# Minibinder variants against a Pyramidobacter YhcH/YjgK/YiaL family protein

Target, a YhcH/YjgK/YiaL family protein from Pyramidobacter: MIYAHIDDARNYSGLGEVFAWAVRQLARADLKELPVGTTELIPGKAWFSIDEPETKPLERTLFEAHREFVDVQMTLAGDELIGYAPLARVTPLGEYDEKRDIQFFKGEGLTLDCTGGMFAVFFPGDAHRPCVAPGTPGRIRKIVAKIHRSLIPHRELP

Starting binder: MKKKLSEDELFEVALKVGEEDPSLQEDVEYLSSQKNLSGLMDSIYTNQPEEFEELAEEYEGAEDYLSFV

Predicted complex (target, then binder):
Amino acid sequence: MIYAHIDDARNYSGLGEVFAWAVRQLARADLKELPVGTTELIPGKAWFSIDEPETKPLERTLFEAHREFVDVQMTLAGDELIGYAPLARVTPLGEYDEKRDIQFFKGEGLTLDCTGGMFAVFFPGDAHRPCVAPGTPGRIRKIVAKIHRSLIPHRELP
Amino acid sequence: MKKKLSEDELFEVALKVGEEDPSLQEDVEYLSSQKNLSGLMDSIYTNQPEEFEELAEEYEGAEDYLSFV
Repeated sequence: MIYAHIDDARNYSGLGEVFAWAVRQLARADLKELPVGTTELIPGKAWFSIDEPETKPLERTLFEAHREFVDVQMTLAGDELIGYAPLARVTPLGEYDEKRDIQFFKGEGLTLDCTGGMFAVFFPGDAHRPCVAPGTPGRIRKIVAKIHRSLIPHRELP
Repeated sequence: MKKKLSEDELFEVALKVGEEDPSLQEDVEYLSSQKNLSGLMDSIYTNQPEEFEELAEEYEGAEDYLSFV
């Protein structure tokens, strides 16, 4: 996983051109004016969404993980915490949903504040727990970019 | 055509649907103990897709509780 300020996203340029596109969307000056909805770069493989969900108390959220996609998330307005745990530290809750590319998990982890220009990247193997209210539940605005794992360069390690 | 239920009423409907499958008992009990309507909807959508379709046809807003990807 990555947790960083958007001004430091250049440190991750090794993640390739589609990741660079995602960072450029997170860095747009007009994000507050974009409509709720999805914008595709590569149909079915790379897009971003603007959403305005309600946050929930921690106990009414779940960890989730993806097998085919990398998530890039940033909170644009309101207060949100996003939970993180390595997949090895959480227990499956139900089966993998191929249609949504999602599986849910129960467990405990860290919480990340993705406001104020902070963003997080969750790879396959990273469980995340979005839309957690730090206090009273409320409406937030967020950007989520999705990148198919085949578009993220990787190296074999010895 | 679709009924609009309160969150509490929809939770009870979703709980009854989840309870129809005994293989899901531990998951449903966990989600119920947390009063996690979105978790119940995600479980029904994944593990009981025909039942989710029926639920979404009868009640307004059921899909709004699904986690997006």

All structures and outcomes here are computed predictions, untested by experiment.

## Step 1: Thr46→Ser

If the binder acquires Thr46→Ser, the complex is predicted to be about as stable as before. In binder helix 3, Thr46 hydrogen-bonds to target Asp97 and rests against it. Serine keeps both contacts and adds a hydrogen bond to target Arg100, suggesting that threonine's methyl group is dispensable. The starting design remains the baseline.

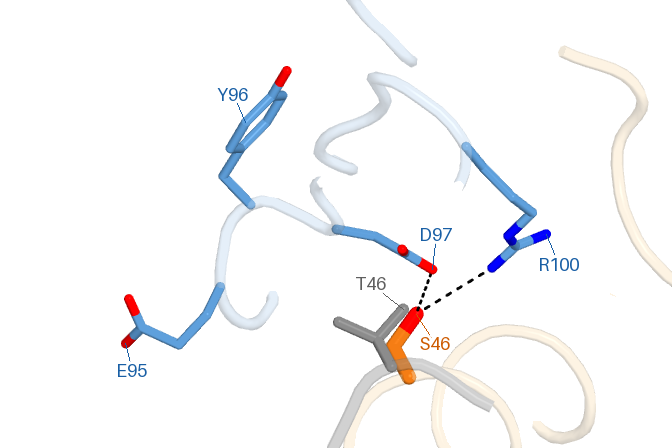
Thr46→Ser, with the old side chain in gray, the new one in orange, and target residues, including Asp97 and Arg100, in blue. Dashes in these pictures mark polar contacts in a single prediction; some don't hold up in repeat predictions, and the text doesn't count them.

## Step 2: Ser67→Asp

Relative to the baseline, Ser67→Asp is predicted to disfavor complex formation. Ser67, in the binder's terminal loop, lies against target Phe104 while its backbone hydrogen-bonds to target Arg100. The variant cannot be placed reliably, perhaps because a carboxylate is costly to desolvate beside an aromatic ring. Ser67 stays.

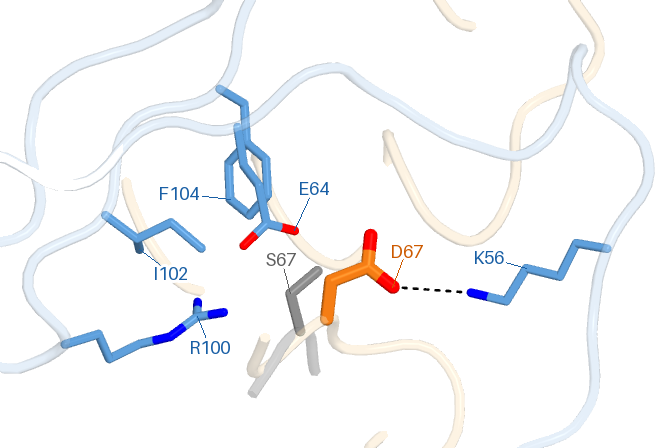
Ser67→Asp with target Glu64, Arg100, Ile102 and Phe104.

## Step 3: Asn36→Tyr

Asn36→Tyr versus the baseline: the prediction is worse. The binder's loop residue Asn36 sits against target Arg60, and with tyrosine the binding arrangement becomes uncertain. Aromatic rings can stack on arginine, but this loop may lack room for one. The edit is dropped.

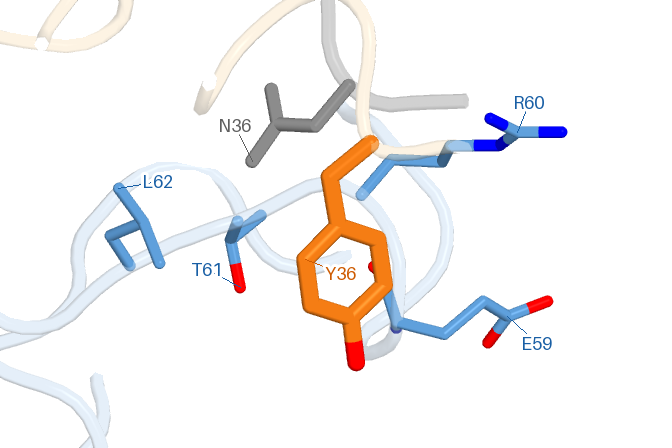
Asn36→Tyr beside target Glu59, Arg60, Thr61 and Leu62.

## Step 4: Lys35→Tyr

Against the baseline, Lys35→Tyr lowers predicted affinity. Lys35, in the same binder loop, only grazes target Arg60. Removing a positive charge there might seem helpful, yet no dependable complex emerges, and so faint a contact does not explain the loss. Lys35 is retained.

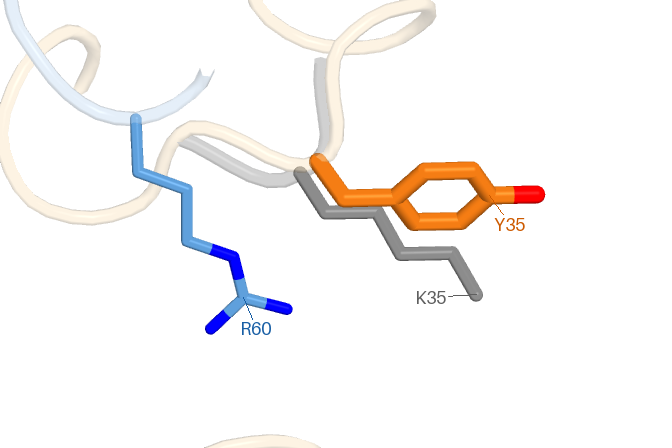
Lys35→Tyr near target Arg60.

## Step 5: Asp27→Tyr and Asp42→Ser

With Asp27→Tyr and Asp42→Ser, the binder is expected to hold the target more loosely. In binder helix 2, Asp27 touches target Leu93 and hydrogen-bonds to the backbone of target Gly94. In helix 3, Asp42 forms a salt bridge with target Arg100 and contacts target Phe104. The variant has no trustworthy placement, and losing either aspartate could be responsible. Neither edit is kept.

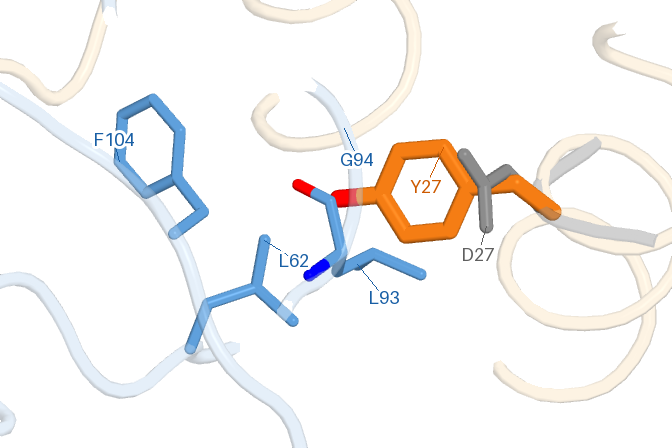
Asp27→Tyr, overlaid on the earlier design's pose, with target Leu93 and Gly94.

## Step 6: Phe68→Arg

If the binder takes on Phe68→Arg, the modelled complex becomes far more stable. Phe68, in the binder's terminal loop, merely brushes target Asp51, Glu64, Ile102 and Val144. Arginine settles against Asp51, on a target strand, and forms a salt bridge with it. A long, positive side chain probably suits this acidic spot better than a loosely held ring. This variant becomes the baseline.

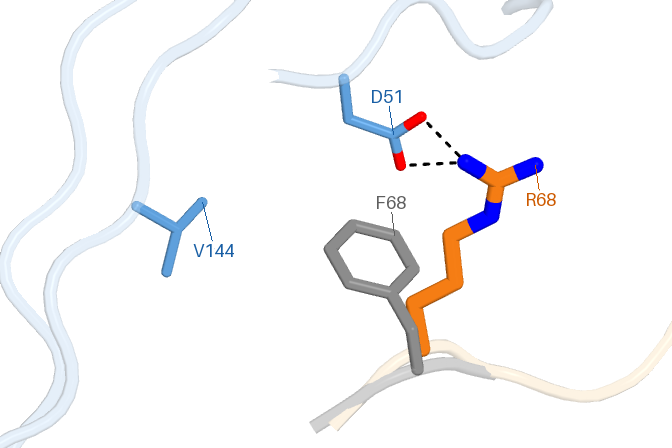
Phe68→Arg with target Asp51 and Val144.

## Step 7: Ser32→Lys and Asn47→Glu

Relative to the baseline, Ser32→Lys and Asn47→Glu together are predicted to favor complex formation. Position 32, in binder helix 2, makes no lasting target contact before or after. Asn47 in helix 3 also has none, but Glu47 meets target Glu95 and hydrogen-bonds to its backbone.

Binder Gln34 and Asn36 also gain hydrogen bonds to the backbones of target Thr61 and Arg60, respectively. Glu47 offers the more direct explanation, but neither edit is tested alone. Both enter the baseline.

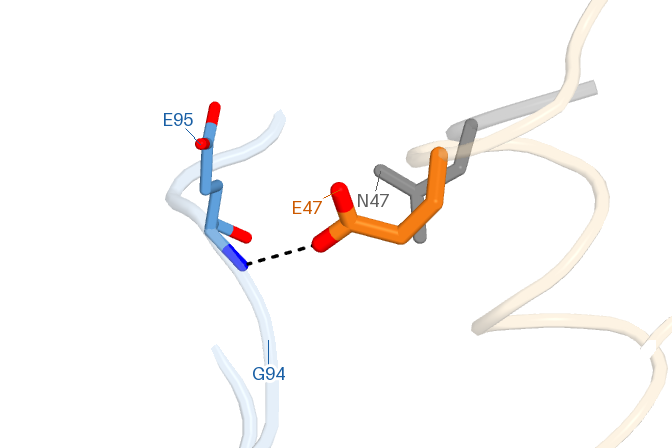
Asn47→Glu beside target Gly94 and Glu95.

## Step 8: Asp42→Tyr

Asp42→Tyr versus the baseline: the computed result is far worse. Tyrosine cannot reproduce the salt bridge from binder Asp42 to target Arg100, and the variant finds no convincing fit. Lost charge and added bulk may outweigh anything a ring could gain beside target Phe104. Asp42 stays.

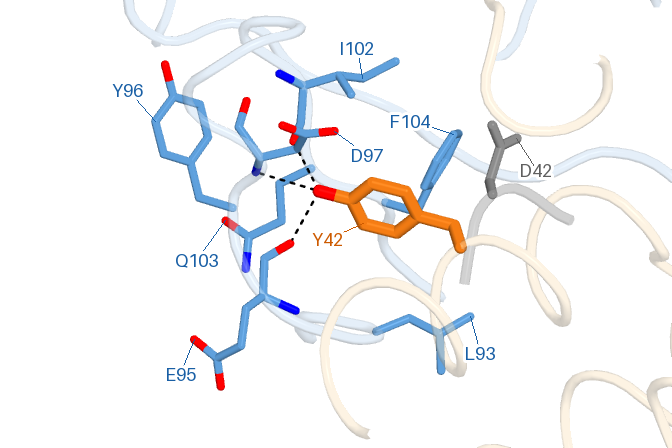
Asp42→Tyr with target Leu93, Asp97, Ile102 and Phe104.

## Step 9: Thr46→Gly

Compared with the baseline, Thr46→Gly sharply lowers predicted affinity. Glycine removes the binder side chain that touches and hydrogen-bonds to target Asp97, leaving the complex poorly defined. Since serine was tolerated earlier, the missing hydroxyl is a plausible cause, though glycine may also loosen helix 3. The edit is set aside.

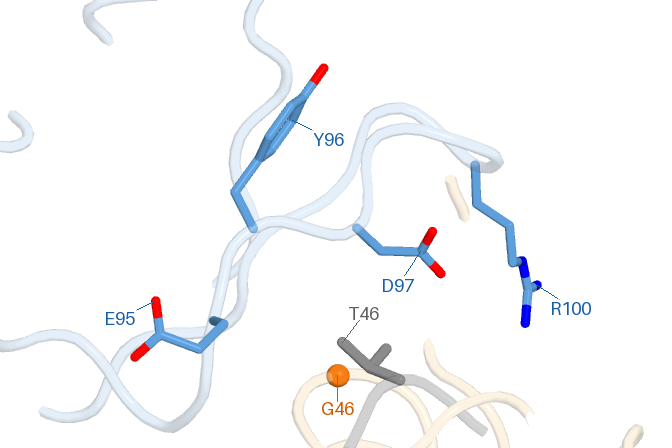
Thr46→Gly near target Asp97 and Arg100.

## Step 10: Asp42→Leu

With Asp42→Leu, the binder is expected to bind much more loosely. Leucine is nearer to aspartate in size than tyrosine is and could in principle suit target Phe104, yet the binder again lacks a reliable position. This points to the lost salt bridge with target Arg100 more than to bulk alone. The baseline is unchanged.

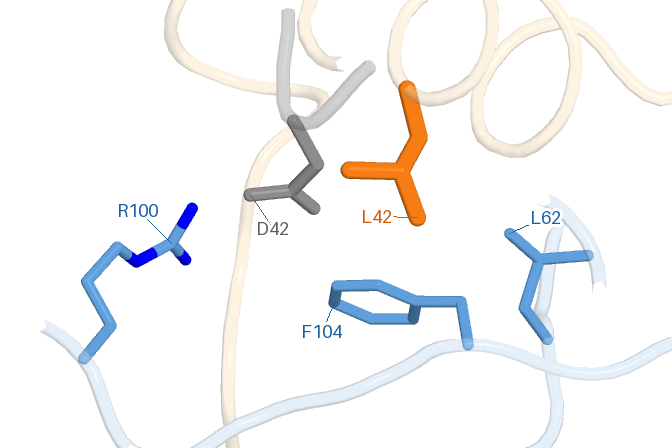
Asp42→Leu with target Leu62, Arg100 and Phe104.

## Step 11: Arg68→Phe

If the binder acquires Arg68→Phe, the complex is predicted to be far less stable. Restoring the original ring removes the salt bridge to target Asp51, and no clear binding mode remains. This agrees with step 6 and suggests that binder Lys32 and Glu47 cannot make up for the arginine. Arg68 stays.

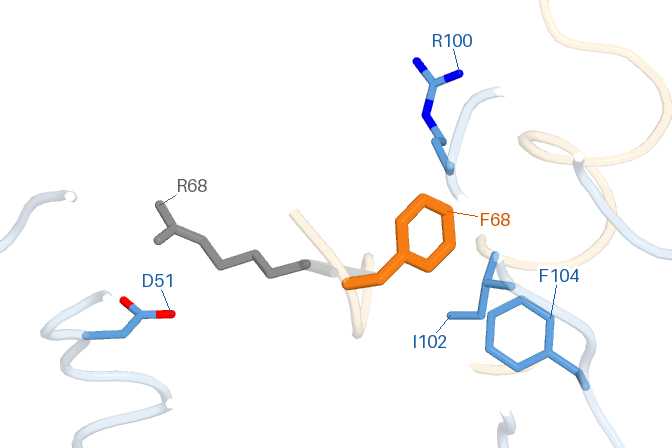
Arg68→Phe with target Asp51, Arg100, Ile102 and Phe104.

## Step 12: Val69→Arg

Relative to the baseline, Val69→Arg strongly disfavors complex formation in the prediction. Val69, the binder's last residue, leans on target Arg100. Arginine instead forms a salt bridge with target Glu64, lies against target Ile102 and Phe104, and hydrogen-bonds through its backbone to target Lys146. These contacts belong to a different binding pose, so they probably come at the expense of a better overall fit. Val69 is retained.

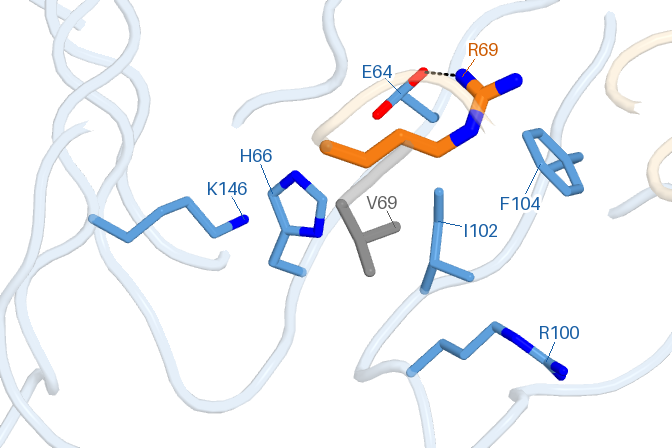
Val69→Arg with target Glu64, Arg100, Ile102, Phe104 and Lys146.

## Step 13: Tyr45→Leu

Tyr45→Leu versus the baseline: the prediction is much worse. Tyr45, in binder helix 3, spans target Asp97 and Arg100, whereas leucine reaches only Arg100. The broad ring may cover this target loop better than a branched side chain can. A new salt bridge between binder Glu7 and target Arg60 does not compensate, and the edit is dropped.

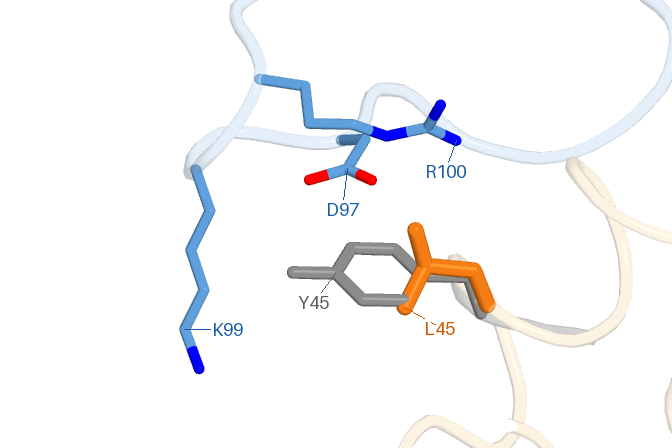
Tyr45→Leu beside target Asp97, Lys99 and Arg100.

## Step 14: Asp27→Ile

Against the baseline, Asp27→Ile greatly lowers computed affinity. Isoleucine might suit target Leu93, but its side chain cannot replace the hydrogen bond from binder Asp27 to the backbone of target Gly94. The variant's placement is uncertain, consistent with that bond helping to anchor helix 2. Asp27 stays.

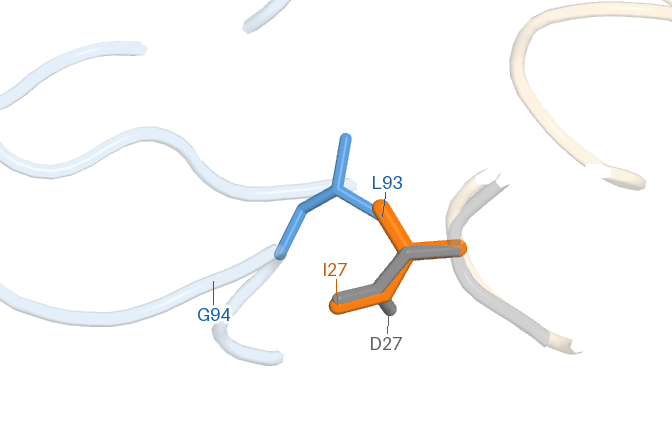
Asp27→Ile, superimposed on the earlier design's pose, with target Leu93 and Gly94.

## Step 15: Tyr30→Leu

With Tyr30→Leu, the binder is predicted to hold the target far more loosely. Tyr30, in binder helix 2, nestles against target Leu93 and Lys106, while the leucine variant yields no dependable arrangement. Hydrophobic character alone seems insufficient, and the ring's reach or flat shape may matter. The edit is not kept.

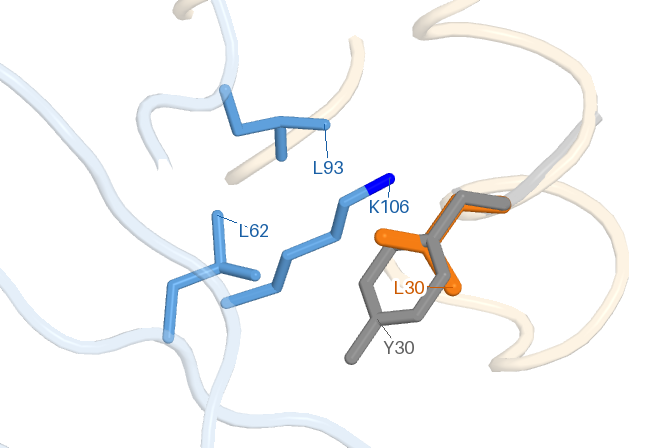
Tyr30→Leu, overlaid on the earlier design's pose, with target Leu62, Leu93 and Lys106.

## Step 16: Thr46→Arg and Arg68→His

If the binder takes both Thr46→Arg and Arg68→His, the modelled complex is much less stable. Binder Arg46 still touches target Asp97 but loses the hydrogen bond and brings positive charge close to target Arg100. Binder His68 makes no lasting contact, giving up the salt bridge to target Asp51. Binder Glu47 also loses its hold on target Glu95. Either edit could be harmful, and neither is carried forward.

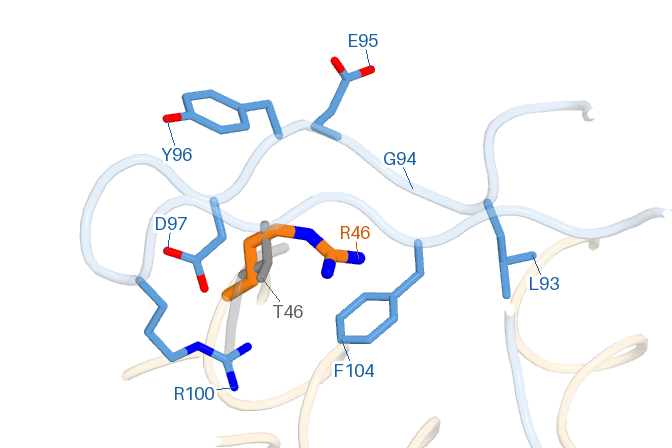
Thr46→Arg with target Glu95, Asp97 and Arg100.

## Step 17: Gln34→Thr

Relative to the baseline, Gln34→Thr is predicted to favor complex formation. Gln34, in binder helix 2, touches target Glu59 and hydrogen-bonds to the backbones of target Glu59 and Thr61. Threonine keeps only the packing against Glu59, and binder Asn36 loses its hydrogen bond to the backbone of target Arg60. These losses do not explain the gain, though a shorter side chain may be less costly to hold still. Thr34 joins the baseline.

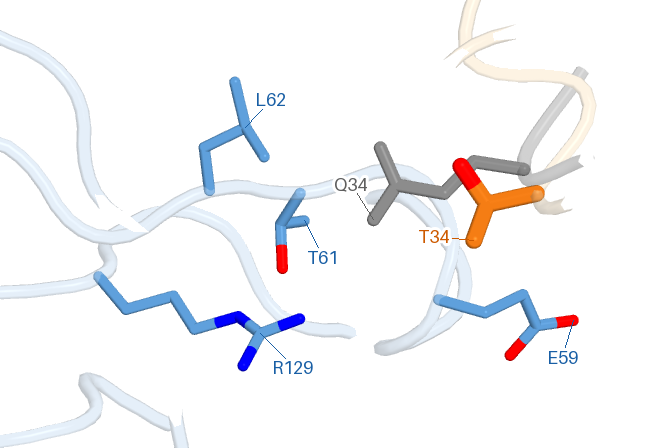
Gln34→Thr near target Glu59, Thr61 and Leu62.

## Step 18: Tyr30→Gln

Tyr30→Gln versus the baseline: the computed outcome is far worse. The binder loses the ring that meets target Leu93 and Lys106 and cannot be positioned with confidence. Neither polar glutamine nor nonpolar leucine replaces tyrosine, which supports a role for its aromatic surface. Tyr30 stays.

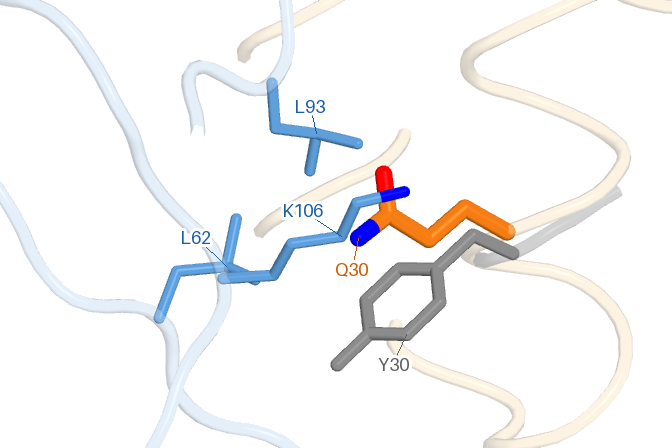
Tyr30→Gln, laid over the earlier design's pose, with target Leu62, Leu93 and Lys106.

## The best design

The best variant carries Ser32→Lys, Gln34→Thr, Asn47→Glu and Phe68→Arg. It ranks far above the start, and its interface is predicted with confidence.

Final binder: MKKKLSEDELFEVALKVGEEDPSLQEDVEYLKSTKNLSGLMDSIYTEQPEEFEELAEEYEGAEDYLSRV

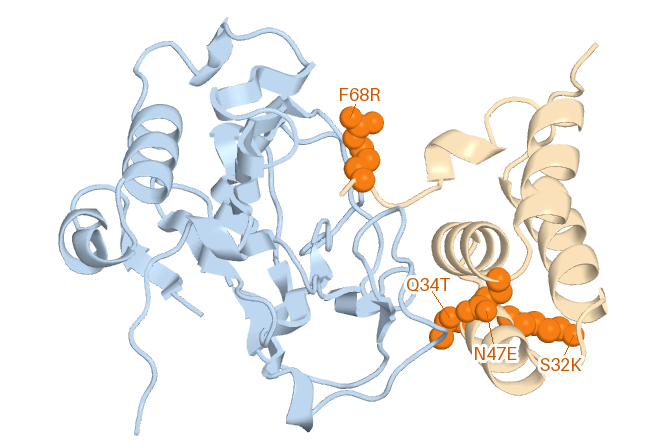
The whole final complex, with the target in pale blue, the binder in pale orange, and side chains that differ from the start as orange spheres.

## What this target wants from a binder

The predictions favor complementary charges at binder positions 68 and 42: arginine facing target Asp51, and aspartate facing target Arg100. They also favor short hydrogen-bonding side chains, with binder Asp27 at the backbone of target Gly94 and threonine or serine at position 46 beside target Asp97. Tyrosine is preferred at binder position 30, against target Leu93 and Lys106, and at 45, against target Arg100.

Smaller predicted gains come from binder Thr34 beside target Glu59, and from binder Lys32 and Glu47 as a pair, with Glu47 reaching the backbone of target Glu95.

On the binder, the predictions argue against removing either salt bridge, trading those tyrosines for smaller residues, or placing isoleucine at 27 or glycine at 46. They also disfavor tyrosine at 35 or 36, aspartate at 67, and arginine at 69, where new contacts accompany a different and much poorer modelled fit.